Engineer: What is the target, and where does the binder sit?

Analyst: It is a polyketide cyclase/dehydrase from Intrasporangium, possibly just one domain. The site combines a largely hydrophobic helical patch with glycine-rich strands and nearby loops. Every structure and outcome here is a computer prediction, untested in the lab.

Engineer: The target sequence is MPAVERSVVIARPVDEVFAFLADPTNGLAWRSSLAEISADGPLAVGTVFRQRVSGPGGGTVPADIRVTELVPGRRVAFVGVAGPLRPDVAYDFEPVEGGTRVTMSISAPLTGVKKLFLGPIVQKSMGAEVAGLDTAKRLLESRTLEA

The starting 68-residue minibinder is SSEEDEEEVRRFGEERGEDFRDIAEYILDLAESGGDPEVVRKLLELFVKAYRAFLREYRRMLREFRRR

In silico complex, binder last:
Amino acid sequence: MPAVERSVVIARPVDEVFAFLADPTNGLAWRSSLAEISADGPLAVGTVFRQRVSGPGGGTVPADIRVTELVPGRRVAFVGVAGPLRPDVAYDFEPVEGGTRVTMSISAPLTGVKKLFLGPIVQKSMGAEVAGLDTAKRLLESRTLEA
Amino acid sequence: SSEEDEEEVRRFGEERGEDFRDIAEYILDLAESGGDPEVVRKLLELFVKAYRAFLREYRRMLREFRRR
């Protein structure tokens, strides 16, 4: 089963980091694979975010997610509800010396022919997704330079 | 029983068929959203090869089951 996890420390308070990363619509600013996103409602357990993500050759595929867990300042989790892949995605937030530690976890339950055909594509895509945390870190750490 | 075993093989075939349908929809989504035609064509070629291999194996499983 393809799975990846990555942690970074962002030099910002946990409430600021959580507010930015827990809202999937902010992903347009830091996720290179995200082509489109919209929300069915405010961020809450059960809310669906309709999104399309990049695939091979520059096309896009549906990758809608539903919020399954929301613990302010600590955790947000999602499950895929559209498209051929139904990943579990989670962000965990912890105040630490120097800022906030964010851990992004993705797993995709693949079985049968989907595993053989899509597995390598999925593994590469999940690696790219968690690597995007470095972009989010740079964005968040630069936001107050104007002050 | 052999009836239960035959049903299990058929259910296996049906579940794999659904996987191939989902993969085909993935490829179609790429094509309809402006994916590079050469990339789409290569994915379709791989799909057809995988599907033919599946069909050969599924038919073999059914024949061996019937022979017992």
């Amino acid at each position: 089963m393809p799975a990846v996890e990555r942690s970074v420390v962002i030099a910002r308070p946990v409430d600021e980091v959580f507010a930015f990363l827990a809202d999937p619509t902010n992903g347009l600013a830091w996720r290179s694979s995200l082509a489109e996103i919209s929300a069915d409602g405010p961020l809450a357990v059960g809310t669906v975010f309709r999104q399309r993500v990049s695939g091979p050759g520059g096309g896009t595929v549906p990758a809608d997610i539903r919020v399954t867990e929301l613990v302010p300042g600590r955790r947000v989790a999602f499950v895929g509800v559209a498209g051929p892949l139904r990943p579990d995605v989670a962000y965990d937030f912890e105040p630490v010396e120097g800022g906030t530690r964010v851990t992004m976890s993705i797993s995709a339950p693949l079985t049968g022919v989907k595993k053989l055909f899509l597995g390598p594509i999925v593994q590469k895509s999940m690696g790219a997704e968690v690597a995007g945390l470095d972009t989010a870190k740079r964005l968040l750490e630069s936001r107050t330079l104007e002050a | 029983s052999s009836e239960e075993d035959e049903e299990e093989v058929r259910r296996f075939g049906e579940e794999r068929g659904e996987d191939f349908r989902d993969i085909a929809e993935y490829i179609l989504d790429l094509a309809e959203s402006g994916g590079d035609p050469e990339v789409v064509r290569k994915l379709l070629e791989l799909f057809v090869k995988a599907y033919r291999a599946f069909l050969r194996e599924y038919r073999r499983m059914l024949r061996e089951f019937r022979r017992r």

Each mutant changes the parent, the best binder so far. Do Phe20 to Met and Ile23 to Met make a better binder?

Analyst: No, it is predicted to be no different, so the parent stays. Both methionines keep the first helix's contact with target Val113, and Met23 still meets target Lys114 and Phe117. These flexible hydrophobic side chains seem adequate substitutes.

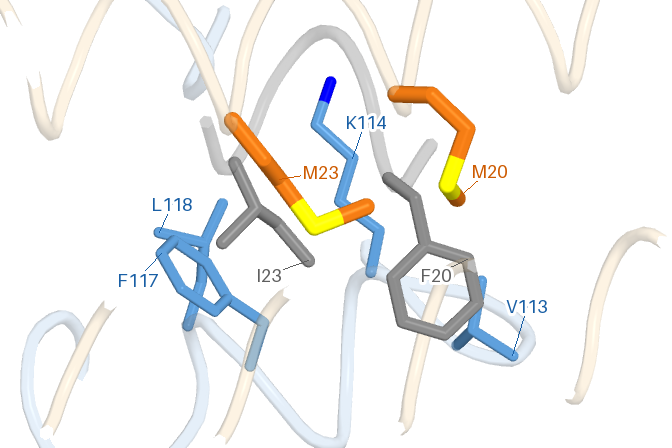
Ile23 to Met and Phe20 to Met near target Val113, Lys114 and Phe117, with old side chains gray, new ones orange and target residues blue. Each close-up shows one of several predicted models, with close polar atoms joined by dashes; some don't hold up in repeat predictions, and the text doesn't count them.

Engineer: Do Phe20 to Met, Ser33 to Asp, Asp36 to Glu and Leu43 to Trp leave binding unchanged?

Analyst: No, predicted binding drops sharply. Asp33 gains a salt bridge to target Arg52 but gives up the serine's packing against target Thr60. In the second helix, Trp43 reaches beyond target Phe117 to Pro56, Leu118 and Ile121. Extra contacts evidently guarantee nothing, and no single change can be blamed.

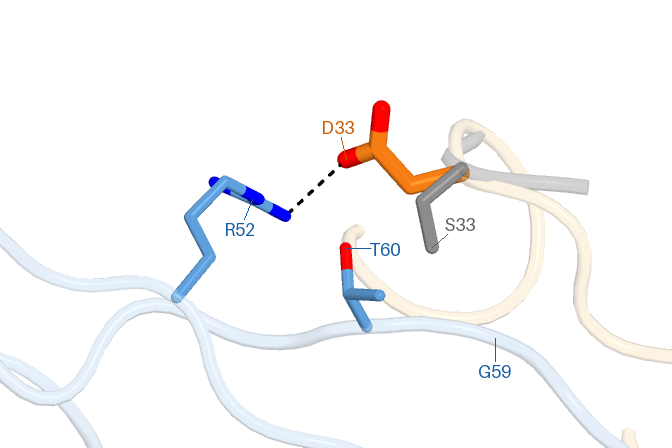
Ser33 to Asp beside target Arg52, Gly59 and Thr60.

Engineer: How do Arg16 to Ile and Asp29 to Arg affect binding strength?

Analyst: Predicted strength is essentially unaffected. Ile16 still touches target Val113, and Arg29 still lies against target Val61 and Pro62. The charge reversal at 29 suggests that this contact needs no acid.

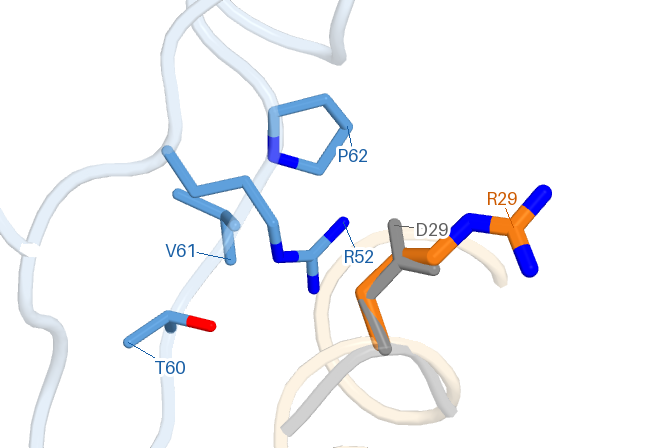
Asp29 to Arg beside target Val61 and Pro62.

Engineer: Is combining Tyr26 to Gln, Leu30 to Ile, Leu43 to Phe and Phe47 to Leu an upgrade?

Analyst: No, a large predicted downgrade, with no reliable placement on the target. The parent's Tyr26 and Leu30 cover target Pro56 and Val61, while its Leu43 and Phe47 meet target Phe117. Replacing a central ring with a polar amide may hurt, but both hydrophobic patches are disturbed at once.

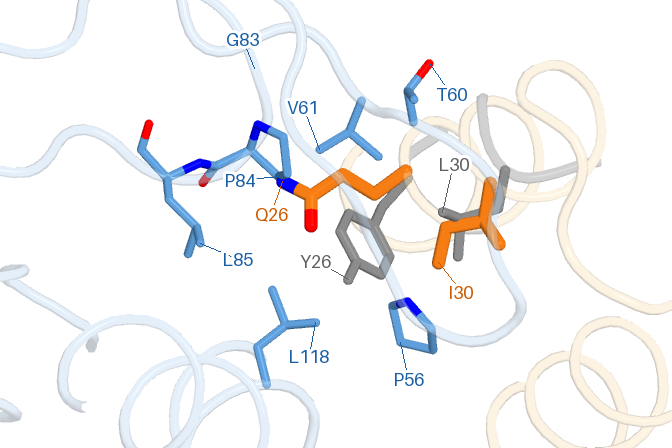
Tyr26 to Gln and Leu30 to Ile, overlaid on the parent's pose near target Pro56, Val61 and Pro84.

Engineer: Do Asp19 to Leu, Val39 to Tyr, Leu43 to Ile and Phe47 to Tyr make the binder stick better?

Analyst: No, they make predicted binding much worse, and the binding mode is uncertain. Leucine cannot make Asp19's hydrogen bond to the target Val113 backbone, and tyrosine may be too large where Val39 meets target Pro56 and Gly57. The packing around target Phe117 is altered too, so the cause is unclear.

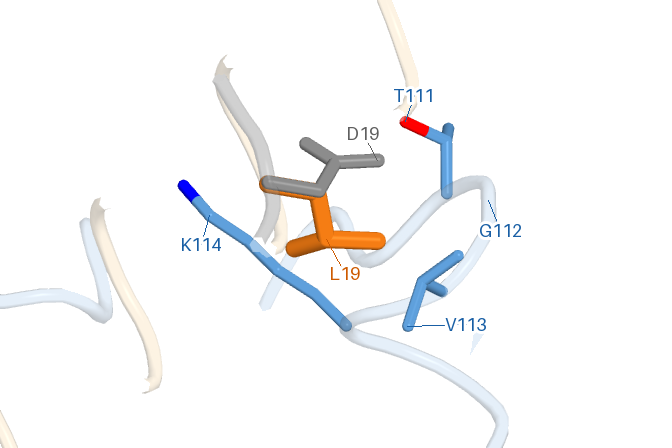
Asp19 to Leu, overlaid on the parent's pose near target Val113 and Lys114.

Engineer: Does Tyr26 to Trp make a better binder?

Analyst: Yes, the prediction improves, and this becomes the parent. Trp26 keeps the tyrosine's contacts with target Pro56, Val61, Pro84 and Leu118 and adds Phe117. The larger ring probably joins the strand and helix patches more fully, outweighing the loss of binder Asp19's hydrogen bond.

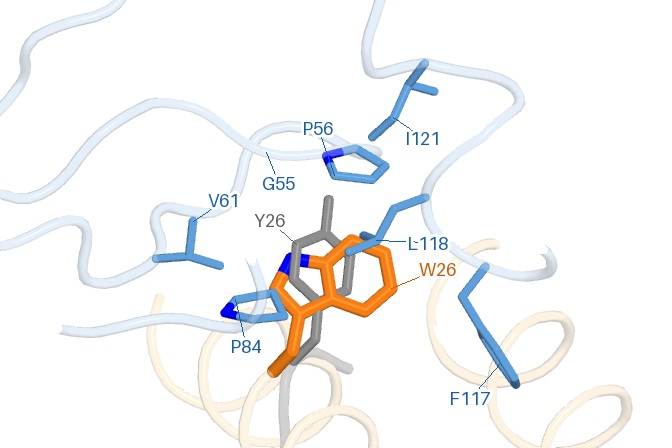
Tyr26 to Trp among target Pro56, Val61, Pro84, Phe117 and Leu118.

Engineer: Do Asp29 to Val and Leu30 to Tyr leave binding unchanged?

Analyst: No, predicted binding falls steeply, with no dependable pose. The parent's Asp29 meets target Val61 and Pro62, and its Leu30 nestles against target Gly55, Pro56, Gly59 and Val61. Tyrosine may not fit so close to the backbone, though valine, a poor helix former, could contribute.

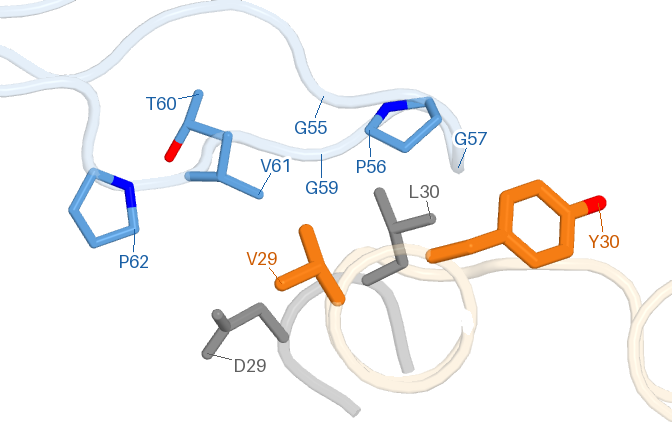
Leu30 to Tyr and Asp29 to Val near target Pro56, Gly59, Val61 and Pro62.

Engineer: What does Ile27 to Leu do to binding strength?

Analyst: Predicted strength decreases. Ile27 only grazes target Phe117, whereas leucine meets it more fully, but binder Leu46 loses target Leu116. Isoleucine's shape may suit the surrounding packing better; the contacts alone don't settle it.

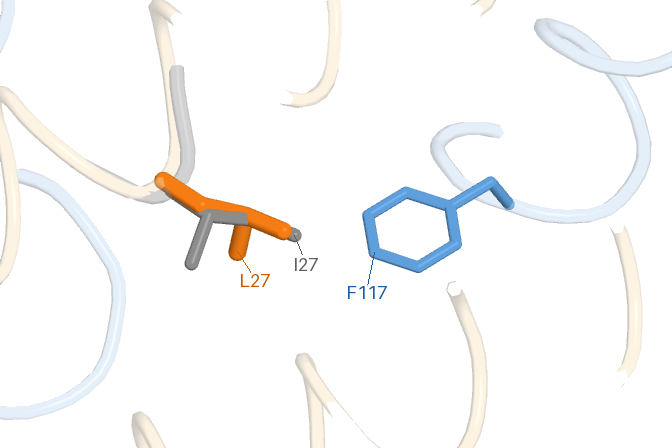
Ile27 to Leu beside target Phe117.

Engineer: Is Arg16 to Glu with Gly35 to Ala an upgrade?

Analyst: Yes, a predicted upgrade, and both carry forward. In the binder's loop, Ala35 rests against target Gly57, which glycine only brushed. Glu16, like the arginine, makes just glancing contact around target Gly112. The added methyl group may help, but the credit cannot be divided.

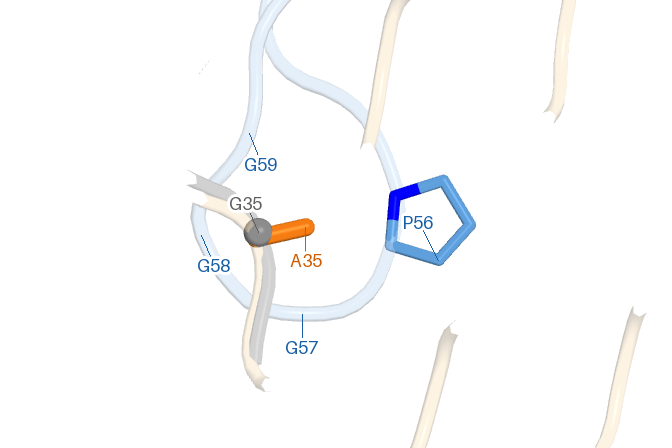
Gly35 to Ala beside target Gly57, Gly58 and Gly59.

Engineer: Do Gly17 to Phe, Asp19 to Ala, Asp22 to Glu and Ala50 to Leu make it stick better?

Analyst: Yes, they improve predicted binding, giving a new parent. Leu50 fills in against target Val113, Leu116 and Phe117, which alanine scarcely reached. Ala19 gives up a salt bridge to target Lys114, while Glu22 keeps its own. Phe17 stays off the target, and binder Glu16 now hydrogen-bonds to the target Val113 backbone. Fuller hydrophobic coverage is a plausible, unisolated cause.

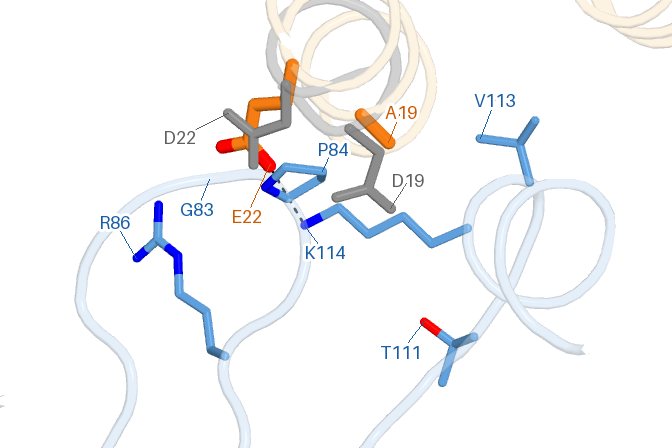
Asp22 to Glu and Asp19 to Ala near target Pro84, Arg86 and Lys114.

Engineer: Do Glu16 to Arg and Ala35 to Gln make a better binder?

Analyst: No, a far worse one in the prediction. Gln35 adds hydrogen bonds to the backbone of target Gly57 and Gly59, but Arg16 loses the one to target Val113, and binder Trp26 loses target Val61. The longer loop side chain may shift the binder, or the missing glutamate may matter more.

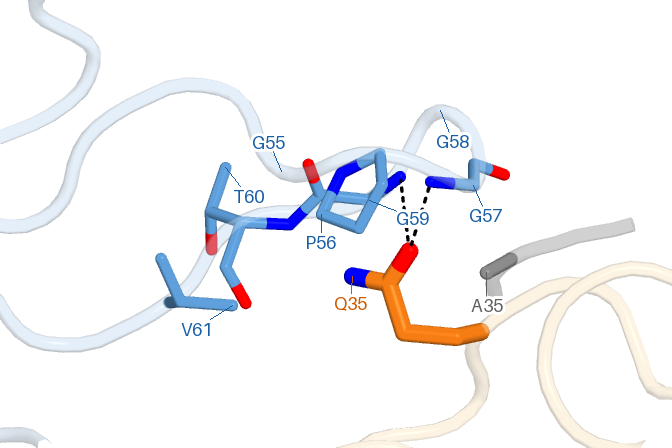
Ala35 to Gln beside target Gly57 and Gly59.

Engineer: Do Glu14 to Arg, Glu18 to Arg, Leu28 to Arg and Val39 to Thr leave binding unchanged?

Analyst: Yes, about unchanged in the prediction, and the parent stays. Positions 14, 18 and 28 have no lasting target contact before or after. Threonine, shaped much like valine, keeps touching target Pro56 and Gly57.

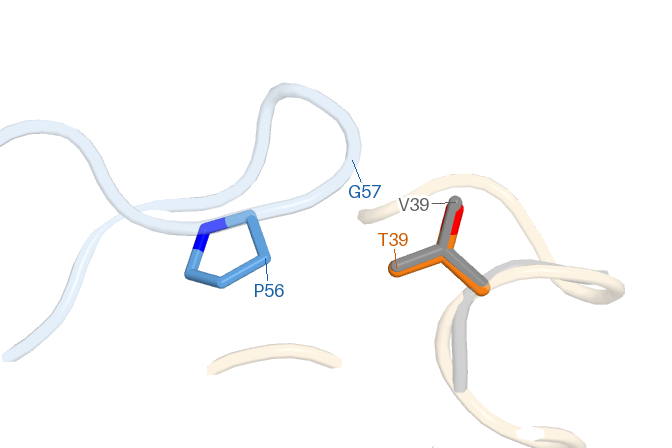
Val39 to Thr beside target Pro56 and Gly57.

Engineer: What is the impact of Ala19 to Phe with Asp29 to Tyr?

Analyst: Predicted binding strength decreases greatly, and no trustworthy complex emerges. The parent's Ala19 touches target Lys114, and its Asp29 touches target Pro62. Rigid rings may crowd either spot; length alone seems an unlikely problem at 29, where arginine is tolerated.

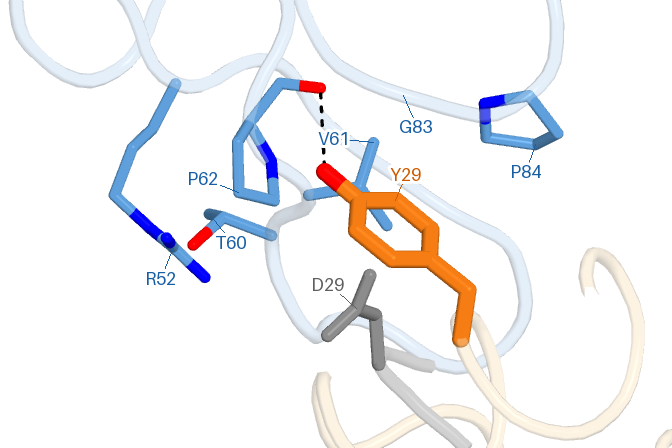
Asp29 to Tyr near target Val61 and Pro62.

Engineer: Is Phe20 to Leu with Phe65 to Ala an upgrade?

Analyst: Yes, a predicted upgrade, and it becomes the parent. Leu20 keeps the contact with target Val113, and binder Phe54 now joins it. Position 65 stays clear of the target. The smaller leucine may let the helices settle around Val113, although the similar methionine shows no gain in its mutants, and Ala65 could act indirectly.

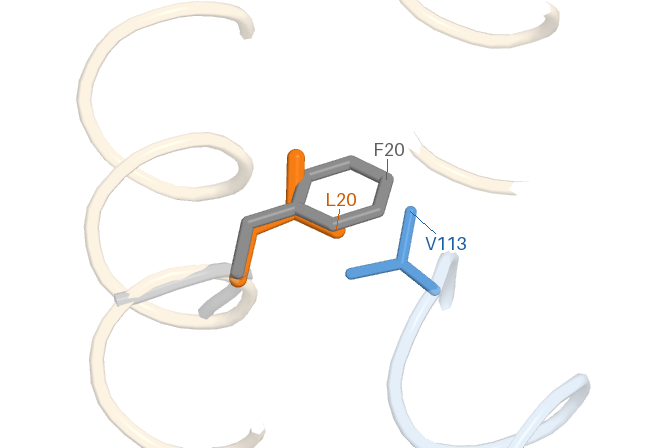
Phe20 to Leu beside target Val113.

Engineer: Do Glu22 to Pro, Asp29 to Trp, Phe47 to Ala and Leu50 to Gln make it stick better?

Analyst: No, predicted binding is much worse, with no credible docking. Proline removes Glu22's salt bridges to target Arg86 and Lys114 and probably distorts the helix. Ala47 and Gln50 strip hydrophobic cover from target Phe117, while Trp29 brings bulk near target Pro62. Any of these could be responsible.

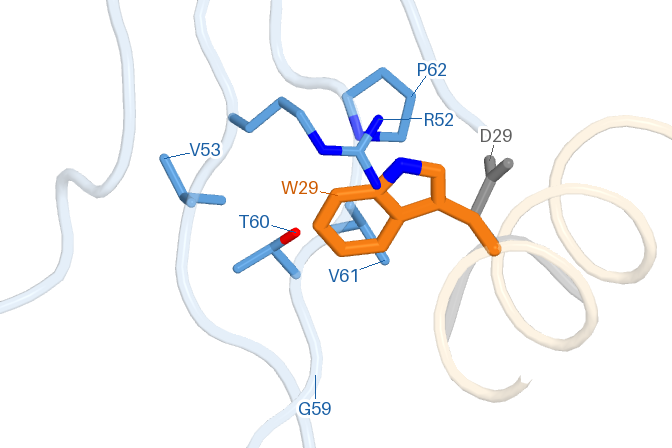
Asp29 to Trp, overlaid on the parent's pose near target Val61 and Pro62.

Engineer: Does Ile27 to Tyr make a better binder?

Analyst: No, it is predicted to be far worse. Tyrosine only skims target Phe117, which the parent's isoleucine contacts firmly. Binder Leu43 also loses that ring, and binder Leu50 loses target Val113. Together with the leucine result, this suggests a space selective for shape.

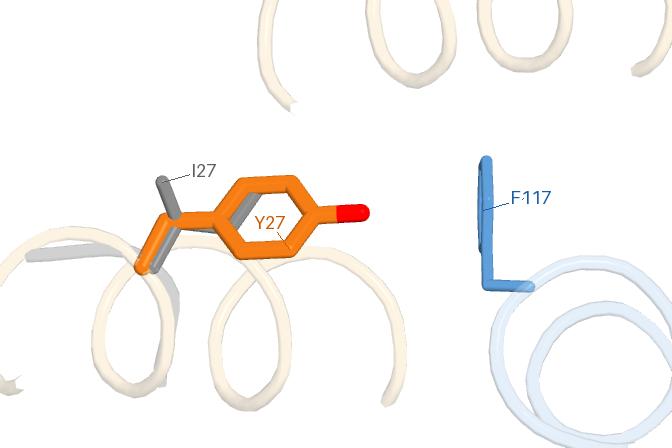
Ile27 to Tyr beside target Phe117.

Engineer: Which design is best overall?

Analyst: The mutant that adds Leu20 and Ala65, retaining Glu16, Phe17, Ala19, Glu22, Trp26, Ala35 and Leu50. It is predicted to bind far better than the start, with a confidently modelled interface. Its sequence is SSEEDEEEVRRFGEEEFEALREIAEWILDLAESGADPEVVRKLLELFVKLYRAFLREYRRMLREARRR

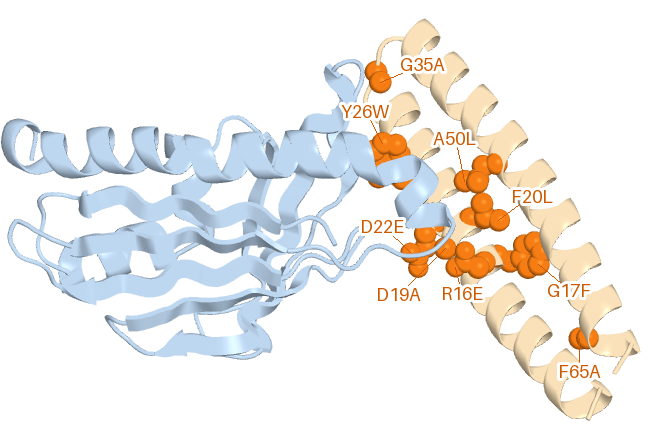
The final complex, with the target pale blue, the binder pale orange and side chains differing from the start as orange spheres.

Engineer: What does this target want from a binder?

Analyst: The predictions favor tryptophan at binder position 26, spanning target Pro56 and Phe117, and isoleucine at 27. Hydrophobic side chains at binder positions 20, 23, 43, 47, 50 and 54 cover target Val113 and Phe117. Binder Leu30, Ser33, Ala35, Asp36 and a compact residue at 39 follow the target's glycine-rich stretch. At the edge, binder Glu16 hydrogen-bonds to target backbone, and binder Glu22 pairs with target Arg86 and Lys114.

The predictions argue against leucine or tyrosine at 27. Less certainly, since these changes come in groups, they disfavor rings at 19, 29, 30 and 39, glutamine at 26, 35 or 50, and proline in the first helix.